# Side-chain swaps in a minibinder against 6-carboxy-5,6,7,8-tetrahydropterin synthase

The target was 6-carboxy-5,6,7,8-tetrahydropterin synthase from Bacillales.

Target sequence: MKNEVSVCKIFQFDAAHQLIGHNGKCANVHGHTYKLEVVIRGKAYGPEDVSNEGFVMDFSDLKKIVNEVIIDKFDHAFLAAGNEPVLQTLESTGSKICIVGCRTTAENMSKYICFELIKANLPVWSIKLWETPTSWVEVFASDIDHKGPFYVQSGVCDYE

Starting binder sequence: QPELSLIEQLEVIGNLIDSIAYFNPEKIERFADEAEAPVYNGDEGFDDEEAARILELVEEVREKLRRKQQ

In silico complex, binder last:
């Protein structure tokens, strides 16, 4: 696209989750430090907007939106599909719980994050979510349908 | 939705403490006390294996909680 540029800001949050029925270490409640890369794309402002000239978006504004929509909700939370038997126990512990409505795989979380940022009117190009220092998922805004995730019987979400 | 047994609940709480999610230490201490009391009082009818496991998990939860609060 002519005269467009991509800009990226990196975020971090700590969250716990459980993948019920998974064969492996993810079947128990456990946590990760996630790294989130948000790429937005657009034209830089021209001289007609002196305050914003040369920017696609002020990085402080990008930070505020992503923090409010994603980071502040997820950080130090148990991220839940909403069908986990553990939720009653977690409520009794005073834990921060965030219901995302789908099984909390990195793939589904990435789709959820991308959808929520698009809904917040960010010109998202892509996001990349690192579950570990060596493992990441990338989602492109063009692959996100306008419908959000919904819970299915198996606990797998499909974005349409 | 299915309910967790007391043993399963104690295991969840132990894993939660080791995770990164926020929790209320006073509520966990109360849960541990309430889980332990019926074992000593005999009120719930736990067999010897269940009772031993509950006490083990209660102590494990308390130890994890102490480490997190340092």
């Amino acid at each position: 696209m002519k005269n467009e540029v991509s800009v990226c800001k990196i975020f971090q949050f700590d969250a716990a989750h459980q993948l019920i029925g998974h064969n492996g270490k993810c079947a128990n409640v456990h946590g990760h430090t996630y790294k989130l890369e948000v790429v937005i794309r657009g034209k830089a402002y021209g001289p007609e907007d002196v305050s914003n000239e040369g920017f696609v978006m002020d990085f402080s504004d990008l930070k505020k939106i992503v923090n409010e929509v994603i980071i502040d909700k997820f950080d130090h939370a148990f991220l839940a599909a909403g069908n986990e038997p553990v939720l009653q126990t977690l409520e009794s512990t005073g834990s921060k719980i965030c219901i995302v409505g789908c099984r909390t795989t990195a793939e589904n979380m990435s789709k959820y994050i991308c959808f929520e940022l698009i809904k917040a009117n960010l010109p998202v190009w892509s996001i990349k979510l690192w579950e570990t220092p060596t493992s990441w998922v990338e989602v492109f805004a063009s692959d996100i349908d306008h419908k959000g995730p919904f819970y299915v019987q198996s606990g797998v979400c499909d974005y349409e | 939705q299915p309910e967790l047994s007391l043993i399963e609940q104690l295991e969840v709480i132990g894993n939660l403490i080791d995770s990164i999610a926020y929790f209320n230490p006073e509520k966990i201490e109360r849960f541990a006390d309430e889980a332990e009391a019926p074992v000593y009082n005999g009120d719930e009818g736990f067999d010897d294996e269940e009772a031993a496991r509950i006490l083990e998990l209660v102590e494990e939860v308390r130890e994890k909680l102490r480490r997190k609060q340092q």

All structures and binding effects described here were predicted by computation, and none was measured in a laboratory.

## Helix 2 and the margins of the interface

The first variant, K27S, was predicted to be about neutral relative to the starting design, which remained the template. In helix 2 of the binder, Lys27 lay against target Thr93, and serine kept that contact. Lysine's length and positive charge therefore seemed to contribute little here.

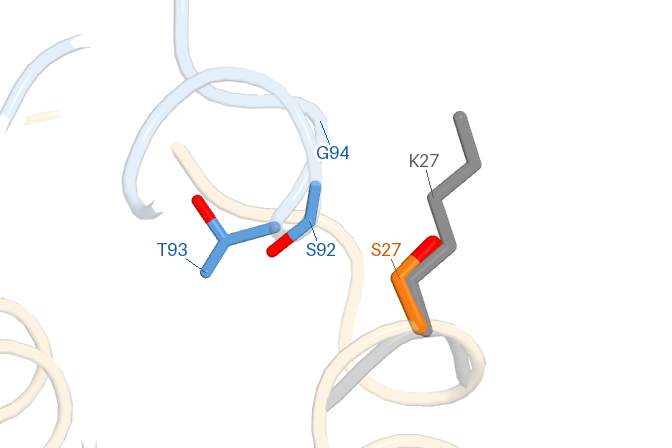
The K27S swap beside target Ser92, Thr93 and Gly94, with the old side chain in gray, the new one in orange and target residues in blue. Throughout, dashed lines are the polar contacts of just the one model drawn; some don't hold up in repeat predictions, and the text doesn't count them.

With A21E, the modelled interface deteriorated sharply. Ala21, in the binder loop between helices 1 and 2, had only grazed target Ala16, His76, Ala77 and Phe78, and the glutamate variant could not be placed reliably on the target. A carboxylate is costly to remove from water, and this largely nonpolar patch probably offered little compensation.

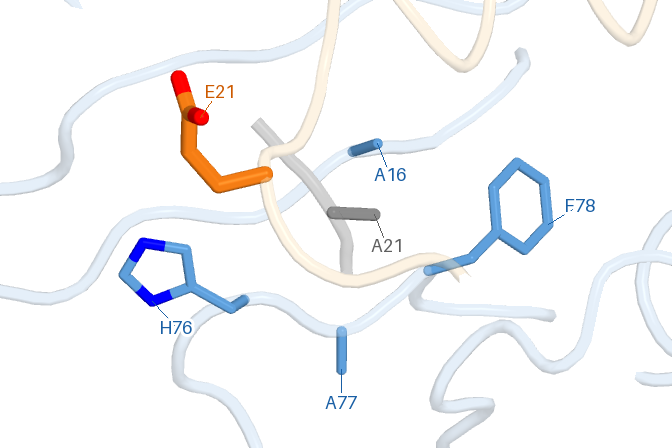
A21E overlaid on the template's pose, with target Ala16, His76, Ala77 and Phe78.

The double swap Q1R/F31Q scored far below the template. Gln1, at the binder's N-terminus, had brushed target Asn83 and Pro85, while Phe31 in helix 2 made marginal contact with target Ser92. The variant had no dependable binding mode. Such faint contacts did not explain so large a loss, and the effects of the added charge and the missing ring could not be separated.

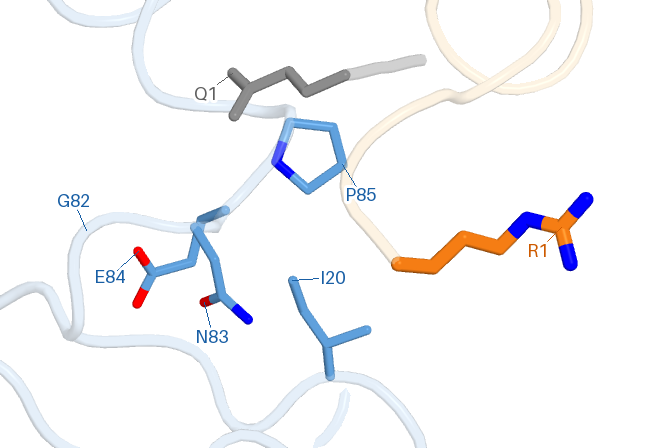
Q1R overlaid on the template's pose, near target Asn83, Glu84 and Pro85.

Q1H left predicted affinity essentially unchanged and was not retained. Histidine made no persistent contact with the target, so glutamine's light touch on Asn83 and Pro85 appeared dispensable.

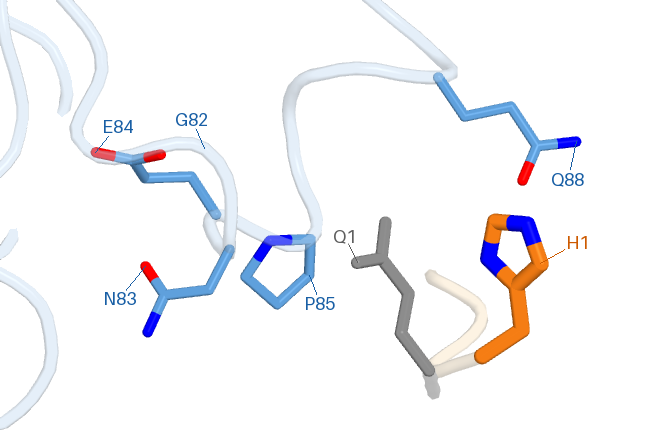
Q1H with target Gly82, Asn83, Glu84, Pro85 and Gln88.

F31H was expected to be a much weaker binder. The glancing contact with target Ser92 gave way to a complex with no well-defined arrangement. Both variants that put a polar residue at binder position 31 had thus fared badly. One possibility, which the target contacts could not establish, was that the phenyl ring supported the binder's own fold.

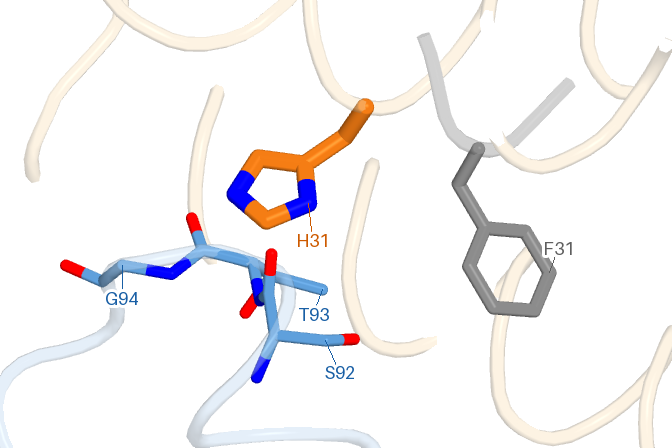
F31H overlaid on the template's pose, beside target Ser92, Thr93 and Gly94.

## Aromatic residues of the connecting loop

Predicted affinity fell steeply with Y22P. Binder Tyr22 had rested on target His76 and shared a backbone-to-backbone hydrogen bond with it, while its main chain also bonded to target Ser95. With proline, the binder's position became uncertain. Proline removes the aromatic ring, lacks an amide hydrogen and restricts backbone angles, any of which could have disrupted this pairing.

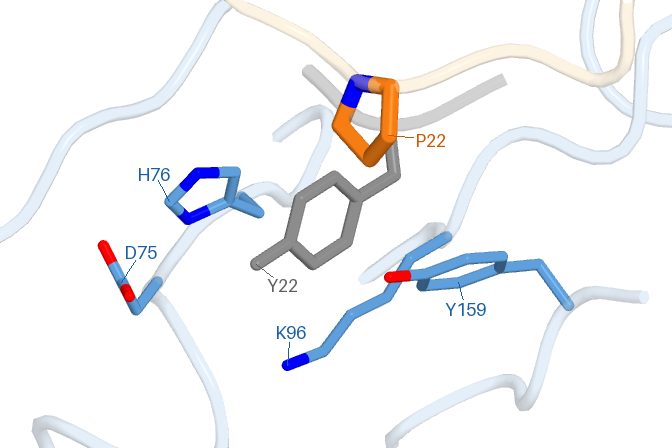
Y22P with target Asp75, His76, Lys96 and Tyr159.

F23L was predicted to be deleterious, though less severely. Binder Phe23 had skimmed target Thr93, Gly94 and Ser95, and leucine reached only Thr93 and Gly94. Elsewhere, binder Val12 lost its packing on target Thr89, Leu16 lost its packing on Thr93, and Tyr22 no longer bonded to Ser95. These scattered losses suggested that the larger ring helped to position the loop and helix 1.

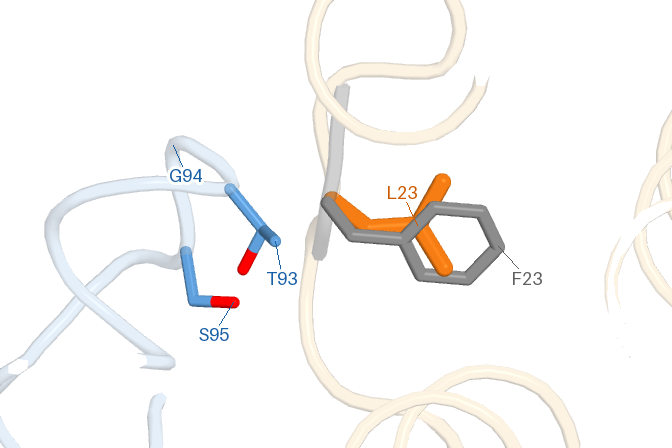
F23L next to target Thr93, Gly94 and Ser95.

## Contacts around target Val29, Phe78 and Thr93

With N15Q/K27N, the modelled interface improved, and this variant became the template. In helix 1, binder Asn15 had packed against target Val29. The longer glutamine touched Asn28 as well and formed a hydrogen bond to the Val29 backbone. Binder Asn27 preserved lysine's contact with target Thr93 and added a hydrogen bond to the Ser92 backbone, although Val12 lost contact with target Thr89. Side-chain amides are good partners for exposed main-chain groups, which plausibly explained the gain, but neither swap was tested alone.

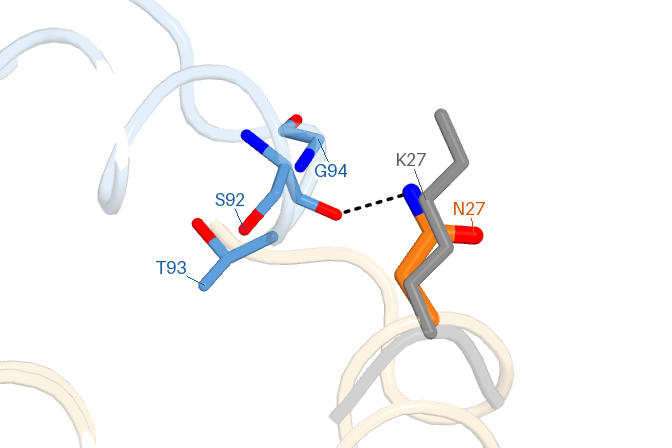
The K27N swap with target Ser92, Thr93 and Gly94.

N27G/I28K scored far below the new template. Both helix 2 residues had leaned on target Thr93, with Asn27 also bonding to Ser92, and the variant yielded no trustworthy complex. Glycine removes the amide and tends to destabilize helices, whereas lysine puts a charge where a hydrophobic side chain had been. Either could have caused the loss.

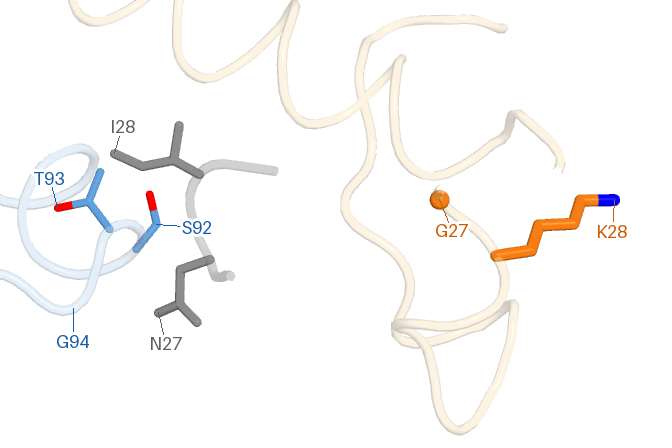
N27G/I28K overlaid on the template's pose, with target Ser92, Thr93 and Gly94.

For N24K, predicted affinity fell. Like Asn24, the lysine in the binder loop formed a backbone-to-backbone hydrogen bond with target Thr93, and it gained packing against Gly94. The contacts therefore did not account for the decline. Asparagine often stabilizes turns and the starts of helices, so its value may have lain in shaping the binder.

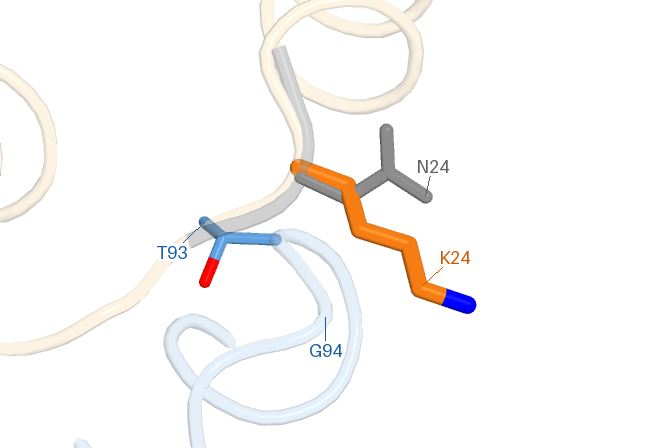
N24K beside target Thr93 and Gly94.

A21V/N24L was predicted to be strongly deleterious. In the template, binder Ala21 sat loosely by target Ala16, His76, Ala77 and Phe78, and Asn24 paired with the Thr93 backbone. With larger hydrophobic residues at both loop positions, no convincing pose emerged. This variant could not show which swap was responsible.

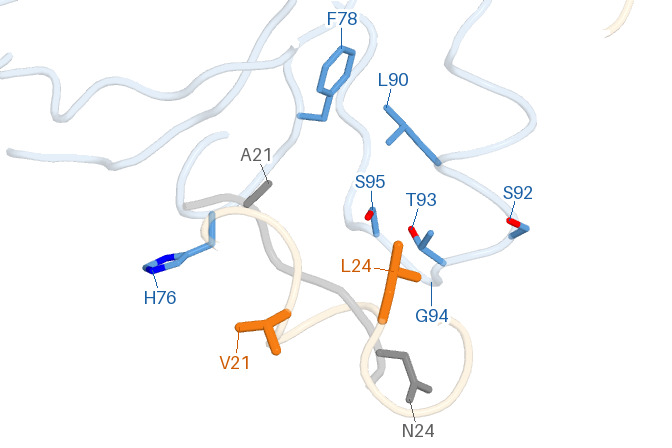
A21V/N24L overlaid on the template's pose, with target residues including His76, Phe78, Thr93 and Ser95.

A21V alone also scored far below the template. Alanine's light contacts around target Ala77 and Phe78 again gave way to an unresolved binding mode. Valine branches close to the backbone, and the loop in this template may have been unable to accommodate it. Because this swap was sufficient for a large loss, the preceding variant said little about N24L.

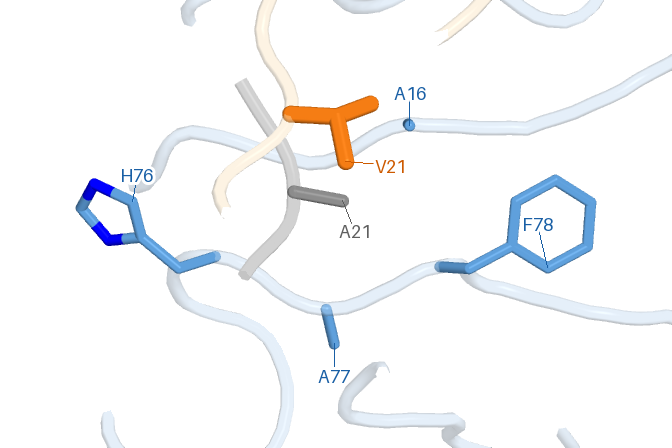
A21V overlaid on the template's pose, among target Ala16, His76, Ala77 and Phe78.

## Helix 1 and the entry to the loop

The modelled interface deteriorated greatly with I13P. Binder Ile13 had packed against Thr89 and Thr93 on a target helix, and the proline variant found no reliable placement. Proline within helix 1 would be expected to interrupt its backbone hydrogen bonding, besides removing a side chain well suited to the threonine methyl groups.

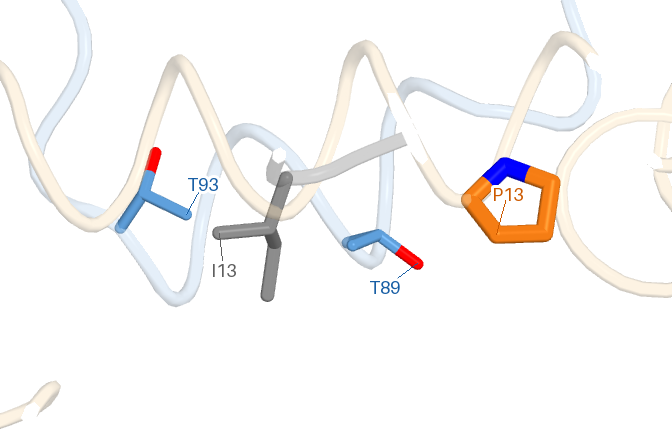
I13P overlaid on the template's pose, opposite target Thr89 and Thr93.

Q9R/N24L was expected to be a far weaker binder. Gln9 in helix 1 had contacted target Thr89, and binder Asn24 had paired with the Thr93 backbone, but the variant's contacts could not be assigned with confidence. Arginine may have been too bulky beside Thr89, or leucine may have disturbed the loop. Neither swap was isolated.

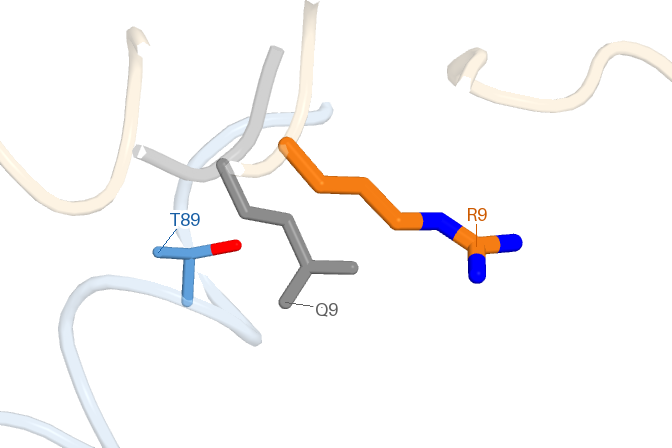
Q9R overlaid on the template's pose, next to target Thr89.

Predicted affinity rose with I20P, which was carried into the template. Early in the binder loop, Ile20 had packed against target Asp14, Ala15, Gly31 and His32. Proline kept the contacts with Asp14, Ala15 and Gly31 but gave up His32. Since no new contact appeared, the benefit may have come from proline holding the loop in a shape suited to binding.

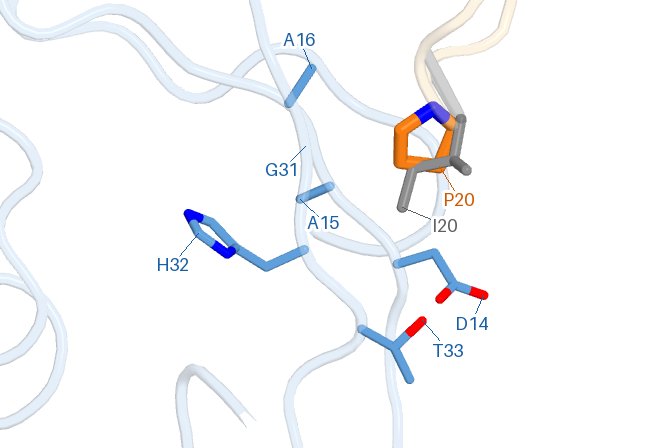
I20P with target residues including Asp14, Ala15, Gly31 and His32.

V12A/L16D scored far below this template. On helix 1, Val12 had covered target Val86, and Leu16 had lain against target Leu90 and Thr93. The variant could not be modelled in a credible bound position. Shrinking one hydrophobic side chain and replacing the other with a carboxylate probably undermined this nonpolar contact, though their separate effects remained unknown.

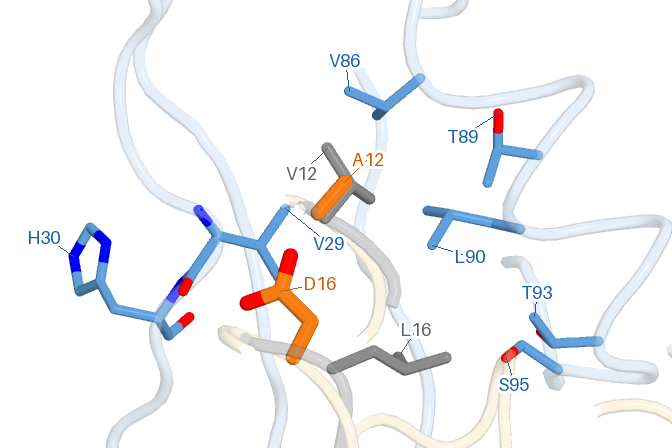
V12A/L16D overlaid on the template's pose, with target residues including Val86, Thr89, Leu90 and Thr93.

A21V, introduced into the template containing Pro20, was predicted to be beneficial and was kept. Where binder Ala21 had merely grazed the surface, valine packed against target Ala77 and Phe78. Binder Tyr22 exchanged its hydrogen bond to target Ser95 for a backbone-to-backbone bond with Lys96. The same swap had been strongly deleterious in a template that differed only in having Ile20. Proline therefore appeared to arrange the loop so that valine could reach the nonpolar patch.

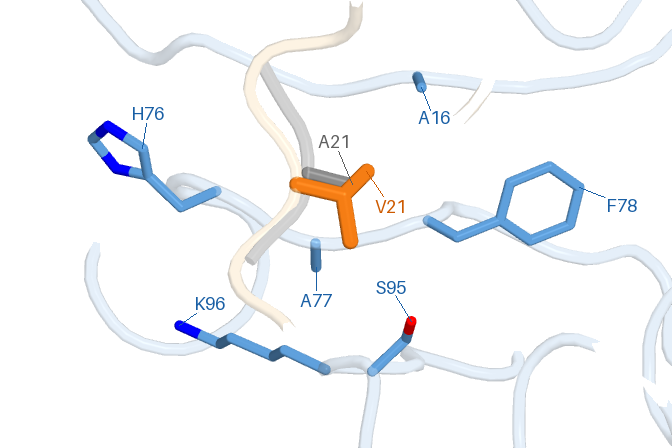
A21V with target Ala16, His76, Ala77, Phe78, Ser95 and Lys96.

## What the target wants from a binder

The best design carried N15Q/I20P/A21V/K27N. It scored far above the starting design, and its interface was predicted with confidence.

Final binder sequence: QPELSLIEQLEVIGQLIDSPVYFNPENIERFADEAEAPVYNGDEGFDDEEAARILELVEEVREKLRRKQQ

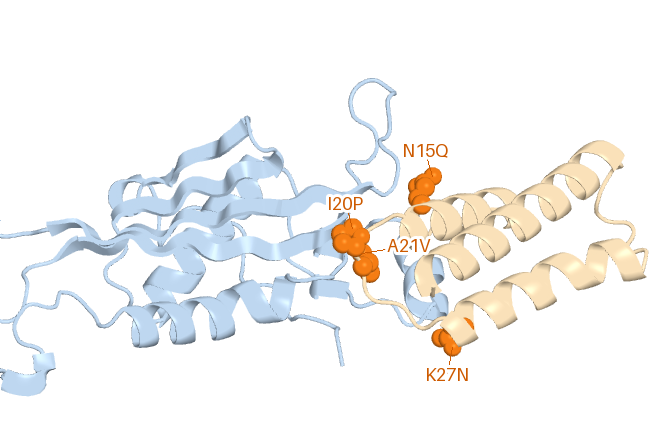
The whole final complex, with the target in pale blue, the binder in pale orange and side chains that differ from the start as orange spheres.

The predictions favored a hydrophobic face against the target helix bearing Pro85, Val86, Thr89, Leu90 and Thr93. Binder Leu4, Val12, Ile13, Leu16 and Ile28 supplied it, although only Ile13 was changed on its own. Neutral amides bordered this face, with binder Gln9 hydrogen-bonding to target Thr89, Gln15 to the Val29 backbone and Asn27 to the Ser92 backbone.

In the loop, the models favored binder Pro20 against target Asp14, Ala15 and Gly31, followed by Val21 on Ala77 and Phe78, with valine helping only once proline was present. Binder Tyr22 paired with the backbone of target His76 and Lys96, and Asn24 with that of Thr93. Phe23 and Phe31 were preferred to the replacements tried, despite touching the target only lightly, whereas position 1 tolerated histidine.

The predictions argued against proline at binder positions 13 and 22, glutamate at 21, lysine at 24 and polar residues at 31. Less certainly, because the evidence came from double swaps, they also disfavored charges at positions 16 and 28 of the hydrophobic face.